Ribonuclease H from Cyanobacteriota poses a mixed chemical problem at this site. Loops and strands place hydrophobic side chains among charged residues and exposed backbone groups, so a nanobody must cover the nonpolar surface while finding partners for the polar atoms it buries. All structures and outcomes here are model predictions, untested by experiment.

Target sequence: MKITIYCDGSCSGNPGNGGYCAILKSEKFPPKTVNGYDPETTNNRMEIMAALAGLKALKYPCEVEIISDSQYLVNTMSKNWKRKVNMDLWQELDDIAKIHTITWTWVKRNSLPELEQCDRIAKEQSKTVSLAA

Starting nanobody: QGQLVESGGGLVQPGGSLRLSCADAGDISDVYAMAWYRQAPGKERELVARIFSSGTTHYADFVKGRFTISRDNAKSTLYLQMNSLKPEDTAMYYCARINMLGWMSASYYWGQGTRVTVSA

The predicted pose of the binder on its target:
């Protein structure tokens, strides 16, 4: 059985207030959602954070497909695009990716309802920081 | 519930090869993955290789290129072909059957182990 993780990040500036969301689905269990926020971040950092948060929710080694509309995330992990920034998050992602067996899949924006749901949740999380100021 | 029975361990010189076998007499319909783990004296048990029900494989960084995990579904047998063995590969090798119970839990069923010793 393969686990699917839909992930998306959002940021209201670059840098700015950001949010992330991952939705985990399988044939066997009810869907699980994880999300969070960061008060000083970028969209690309939130895309990485979404994938990282989804993978951290798995407490045993899994076969996983990660689905994202971020070419930055997907191509860095699947096509070895050069990493110039965000090395802290890339290192964390590399470390957890070694535990699992992952296929990285890019899809067009707004092509899947789970990604649209991730987008809405990530945007809601990014607004949480504006209230704290 | 079946038993997992490992075999094929032994004493081998550095650079040598061994093929480990794990016979699974149990019901495989609930199997998510099967794996080989190892434990050297005084160390924690660590993953060597894993094969999912899909046929997808995963290897620990220290064994990539030297070991090959495979499964014969007709015989319900898991294999580990170990080549270019090094003294640091000396350990008890365990077969495991892994079933998913939830997002945060799985059940592991272990064999008794087979000993591999690599020494000059």

Numbering is sequential along each chain, with no antibody scheme. Each variant is compared with its parent, the best design so far.

## Variant 1: Y32M

Y32M, in CDR1, ranks about level with the parent and is not kept. Tyr32 packs against target Met1 and Cys62 and hydrogen-bonds to the Glu63 backbone, whereas methionine makes no lasting contact. The contacts do not explain why this loss is tolerated.

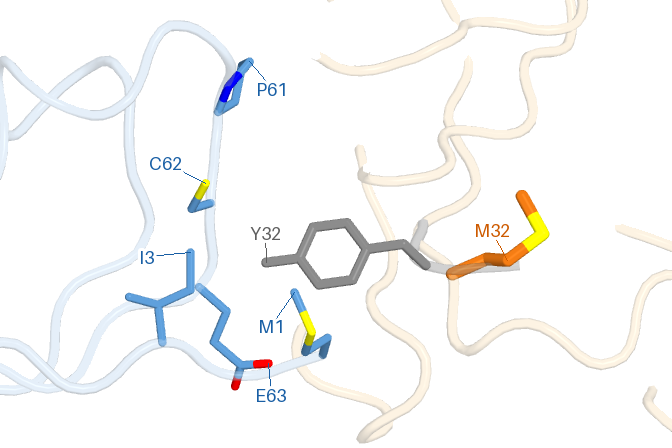
Y32M beside target Met1, Cys62 and Glu63, with the old side chain gray, the new one orange and target residues blue. Dashes in these pictures mark polar contacts in a single prediction; the text follows the consensus of the predictions, so the two can differ.

## Variant 2: S53D

The CDR2 mutation S53D gives a better predicted binder and is carried forward. Aspartate keeps serine's hydrogen bond to the backbone of target Met1 and adds packing against that residue. This closer fit, perhaps helped by attraction to the chain's amino terminus, appears to outweigh the like charge of nearby target Glu63.

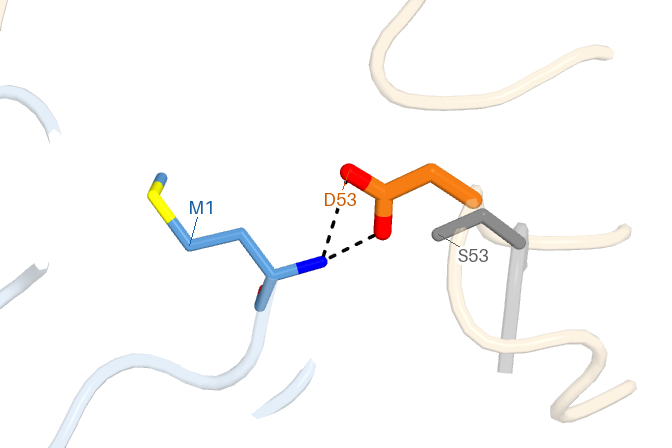
S53D beside target Met1.

## Variant 3: H58K

With H58K, also in CDR2, the design outperforms its parent in silico and replaces it. Histidine hydrogen-bonds to target Thr101, while lysine bonds to the backbones of target Lys98 and His100. Its flexible, positive side chain plausibly suits the carbonyls at this helix end. Binder Ile98 also gains contact with target Pro61, although binder Met100 loses a backbone bond to target Lys28.

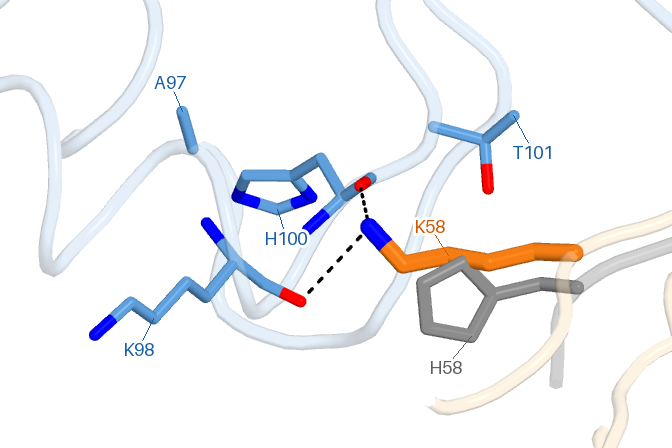
H58K near target Lys98, His100 and Thr101.

## Variant 4: W103E

W103E, in CDR3, is far inferior by the score and is discarded. Tryptophan lies among target Ile3, Leu24, Lys25, Ser26, Phe29, Lys32 and Leu58 and hydrogen-bonds to the Pro30 backbone. Glutamate retains only the Phe29 contact, and binder Gly102 loses its bond to target Tyr60. A smaller, charged side chain probably leaves this largely nonpolar pocket underfilled.

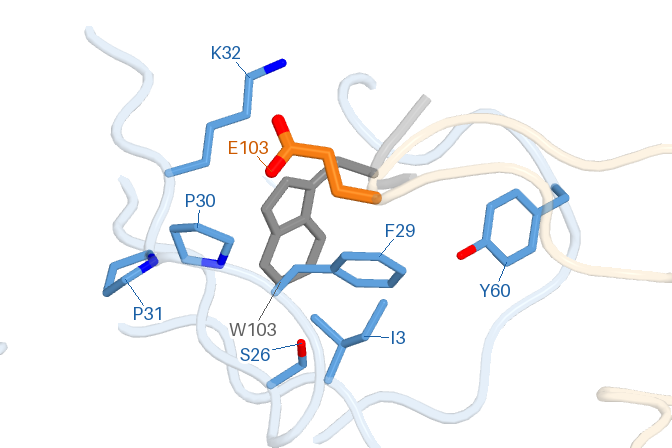
W103E among target Ile3, Ser26, Phe29, Pro30 and Lys32.

## Variant 5: Y32V

Y32V makes a much poorer predicted binder, so tyrosine stays. In this parent, Tyr32 hydrogen-bonds to the backbones of target Met1 and Glu63 and packs against Met1 and Cys62. Valine is short, lacks a hydroxyl and only grazes Met1. Binder Asp53 loses its packing there too.

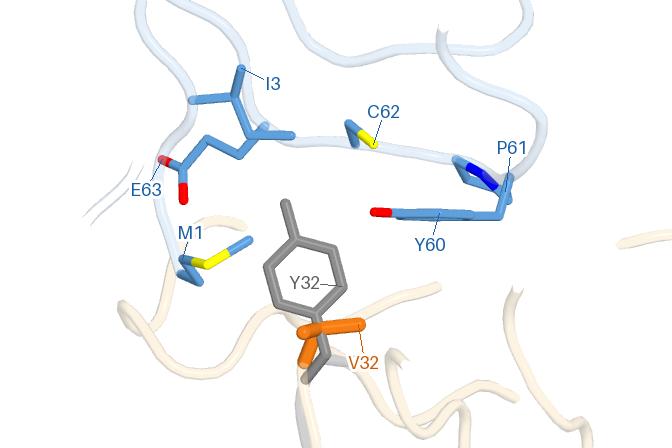
Y32V near target Met1, Cys62 and Glu63.

## Variant 6: G102S

The score is essentially unchanged by G102S in CDR3, and the parent stands. Both residues hydrogen-bond to target Tyr60 through their own backbone, so the small added side chain seems to be accommodated without contributing.

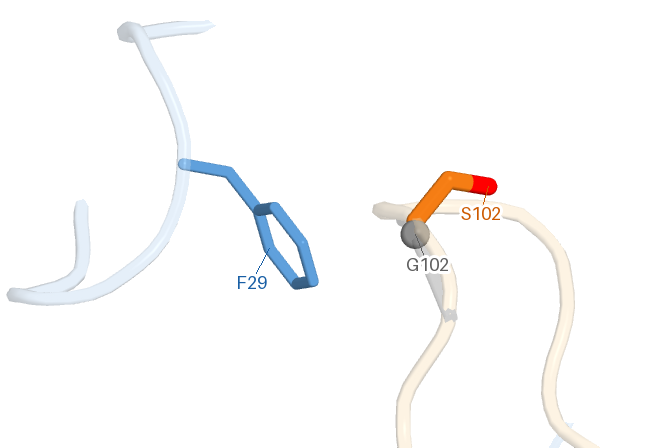
G102S beside target Phe29.

## Variant 7: G102M

G102M underperforms in silico and is dropped. The backbone bond to target Tyr60 survives, so the contacts offer no clear cause. A bulky side chain may be harder for this loop to accommodate than glycine or serine.

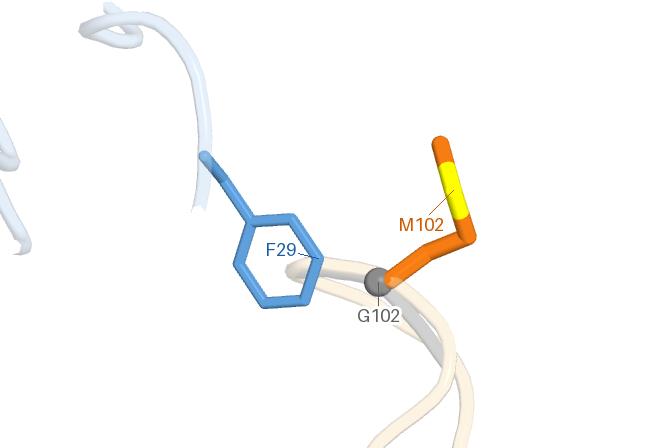
G102M beside target Phe29.

## Variant 8: D53S

The reversion D53S is a far poorer predicted binder, and aspartate remains. Serine still bonds to the backbone of target Met1 but no longer packs against the residue. Binder Tyr32 loses its bond to Met1 and binder Ile98 leaves target Pro61, although binder Met100 regains its bond to target Lys28. Asp53 may therefore help seat other parts of the interface.

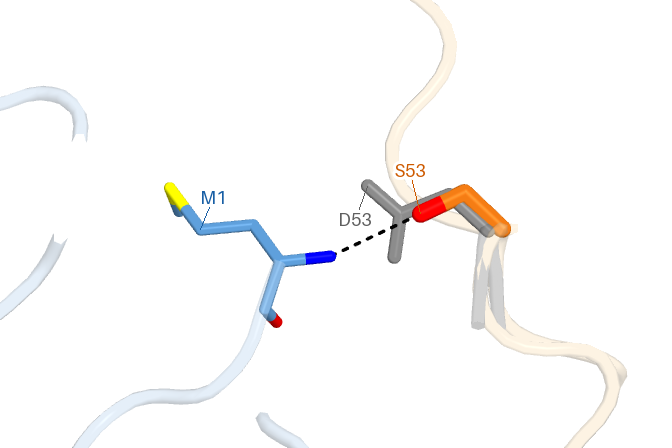
D53S beside target Met1.

## Variant 9: Y32W

Y32W falls far below the parent in silico and is set aside. Tryptophan packs against target Met1 but gives up the Cys62 contact and tyrosine's bonds to the target backbone. Packing by binder Asp53 and Ile98 also disappears. Aromatic bulk alone appears insufficient here.

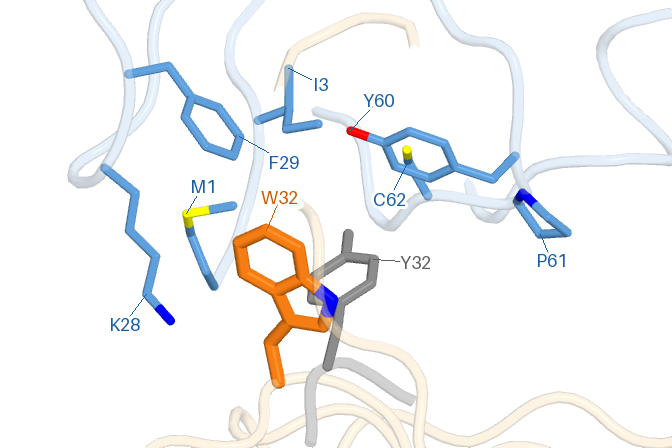
Y32W near target Met1, Pro61 and Cys62.

## Variant 10: S54Y

In CDR2, S54Y roughly ties with the parent and is not adopted. Serine's hydrogen bond to target Glu63 gives way to packing against target Met1 and a bond to Glu27. The exchanged interactions may be of similar value.

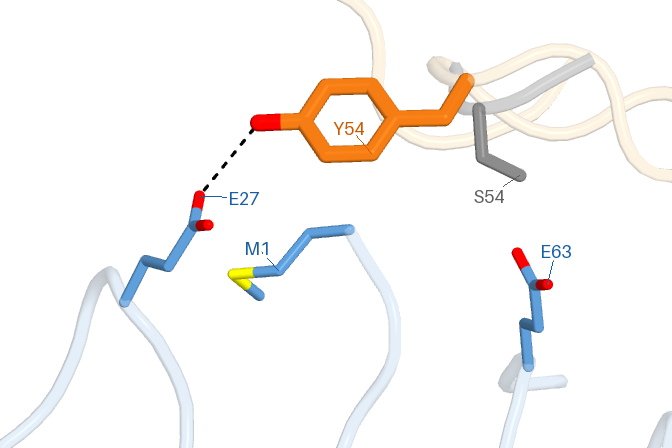
S54Y among target Met1, Glu27 and Glu63.

## Variant 11: G102L

G102L is inferior by the score, so glycine stays. Leucine only brushes target Phe29, and the backbone bond to target Tyr60 is lost. Together with the serine and methionine variants, this suggests that the position prefers a small residue.

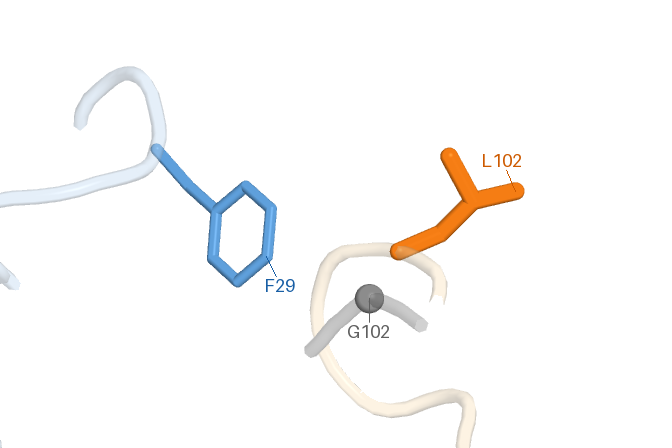
G102L beside target Phe29.

## Variant 12: L101I

Predicted binding hardly moves with L101I in CDR3, and the parent is retained. Either isomer makes only glancing contact with target Phe29, so moving the branch point probably changes little that the target meets.

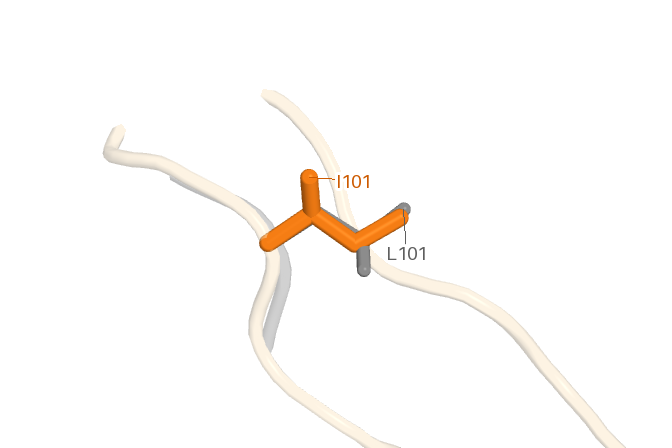
L101I, with no target residue near enough to draw.

## Variant 13: R50Y and A106N

Pairing R50Y in CDR2 with A106N in CDR3 yields a poorer predicted binder, and neither is kept. Binder positions 50 and 106 still rest against target Pro61 and Tyr60, respectively. Elsewhere, target Met1 loses its bond from binder Tyr32 and its packing with Asp53, and binder Ile98 leaves target Pro61. The interface may have shifted, but neither mutation can be blamed individually.

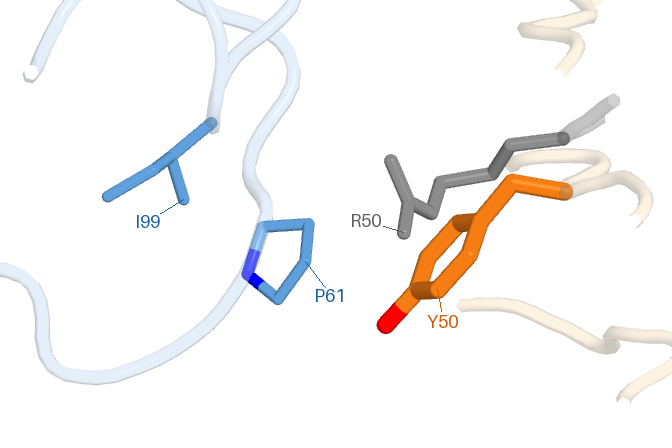
R50Y near target Pro61 and Ile99.

## Variant 14: W103Y and M104T

Together, the CDR3 mutations W103Y and M104T greatly outperform the parent in silico, and both are carried forward. Tyr103 keeps tryptophan's packing partners and its bond to the target Pro30 backbone. It adds hydrogen bonds to the backbones of target Ser26 and Phe29 and to the Ser26 side chain. Thr104 retains methionine's contact with target Lys32 but loses Lys59.

A ring that fills the pocket while satisfying its polar groups is a plausible explanation, although the contributions of the two mutations cannot be separated.

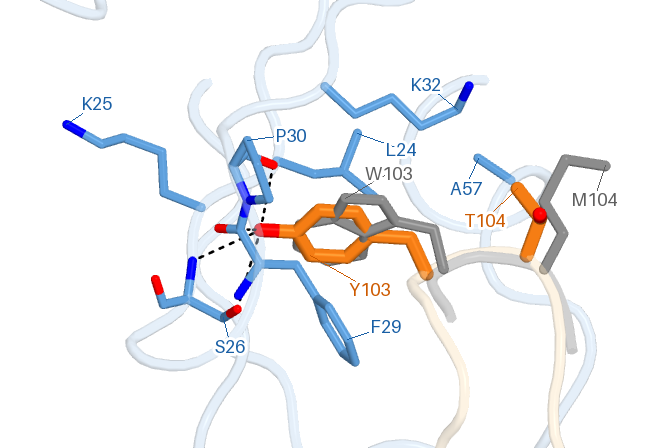
W103Y and M104T among target Leu24, Ser26, Phe29, Pro30 and Lys32.

## Variant 15: D53L

D53L is far inferior by the score and is rejected. Leucine removes the like charge near target Glu63, but scarcely reaches target Met1, losing aspartate's hydrogen bond and packing. Binder Tyr32 also loses its bond to Met1, as it does on reversion to serine, again suggesting that Asp53 supports this cluster.

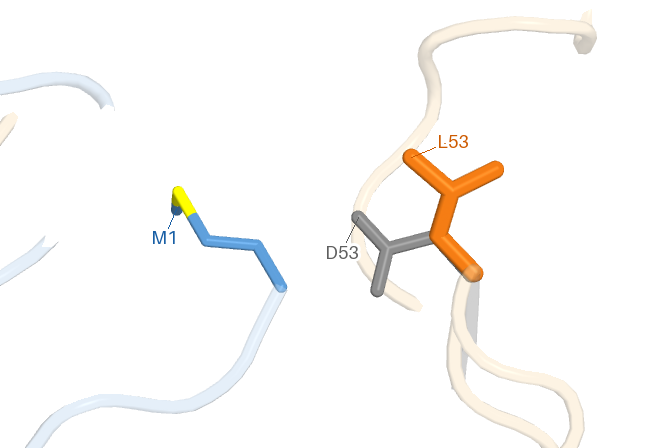
D53L beside target Met1.

## Variant 16: Y32H

With Y32H the design is a much poorer predicted binder, and the parent stands. Histidine keeps a contact with target Tyr60 and bonds to the Pro61 backbone, but loses tyrosine's interactions with Met1, Cys62 and Glu63. Binder Asp53 also stops packing against Met1. The shorter side chain probably cannot span the same backbone groups.

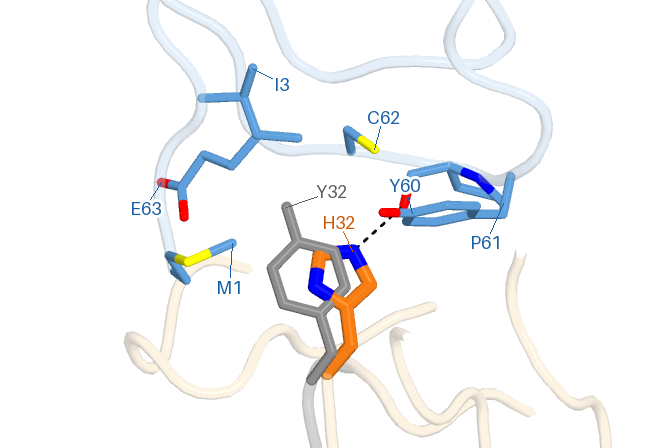
Y32H among target Met1, Tyr60, Pro61, Cys62 and Glu63.

## Variant 17: I98L

I98L, in CDR3, performs about the same in silico and is not retained. Packing moves from target Pro61 to neighbouring Tyr60, apparently an even trade of nonpolar contacts.

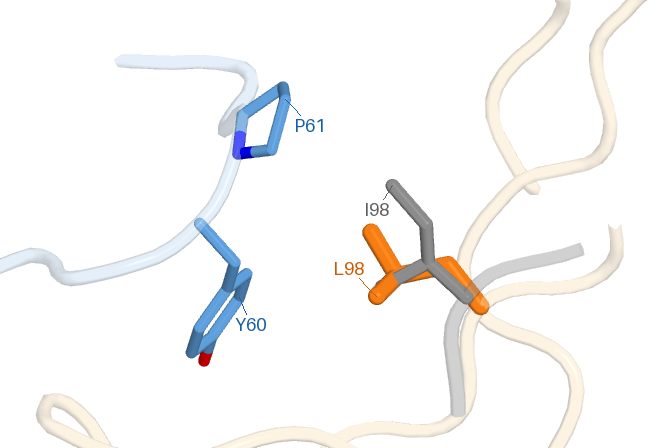
I98L beside target Tyr60 and Pro61.

## Variant 18: R50K and M100V

The combination of R50K in CDR2 and M100V in CDR3 underperforms in silico and is dropped. Lys50 retains little of arginine's contact with target Pro61. Val100 still meets target Phe29 and Tyr60 but no longer reaches Met1 or Ile3. New contacts with target Lys59 and Ile99 form elsewhere, while others, including binder Tyr32's bond to Met1, disappear. Reduced packing may explain the decline, though each mutation's share is unknown.

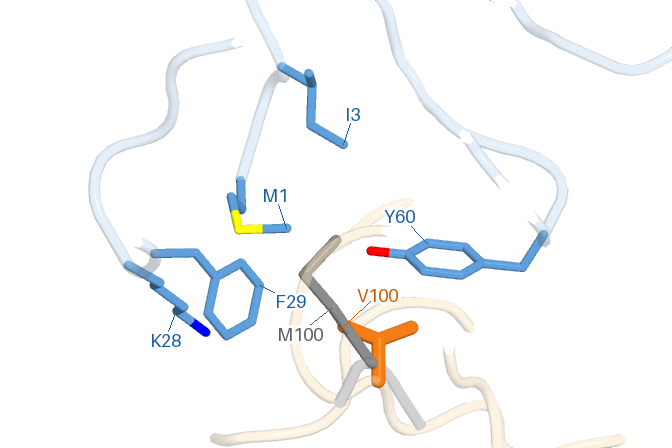
M100V among target Met1, Ile3, Phe29 and Tyr60.

## What the predictions favor

The best design carries S53D, H58K, W103Y and M104T. It is a far better predicted binder than the start, with a confidently modelled interface.

Final sequence: QGQLVESGGGLVQPGGSLRLSCADAGDISDVYAMAWYRQAPGKERELVARIFDSGTTKYADFVKGRFTISRDNAKSTLYLQMNSLKPEDTAMYYCARINMLGYTSASYYWGQGTRVTVSA

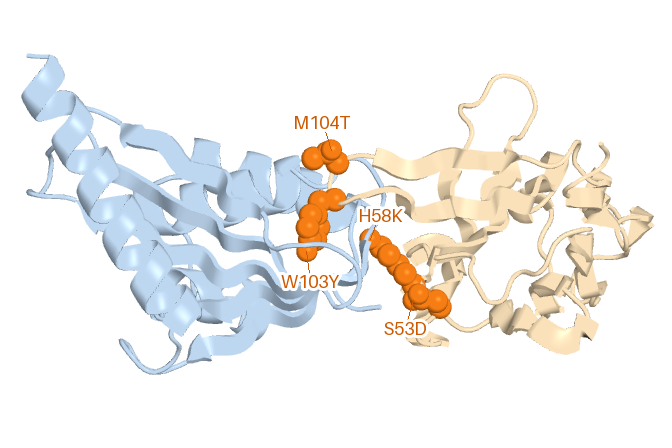
The final complex, with the target pale blue, the binder pale orange and side chains that differ from the start as orange spheres.

The predictions favor an aromatic residue at binder position 103, in the pocket lined by target Ile3, Leu24, Phe29 and Leu58. Tyrosine, paired with Thr104, does best and also engages the surrounding backbone. Around target Met1, they favor binder Tyr32 and Asp53, which combine packing with hydrogen bonds. At binder position 58, they prefer a lysine that reaches the backbone at the target's helix end.

Binder Arg50, Phe52, Ile98 and Met100 supply packing around target Tyr60, Pro61 and Cys62. Binder positions 54, 98 and 101 tolerate the replacements tried, while position 102 is best kept small.

The predictions disfavor glutamate at 103, bulk at 102, serine or leucine at 53, and the paired mutations R50Y with A106N and R50K with M100V. Valine, tryptophan and histidine are all costly at 32, where methionine is neutral but is tested only before Asp53 is present. Overall, the modelled site rewards side chains that cover its nonpolar surface while hydrogen-bonding to its exposed backbone.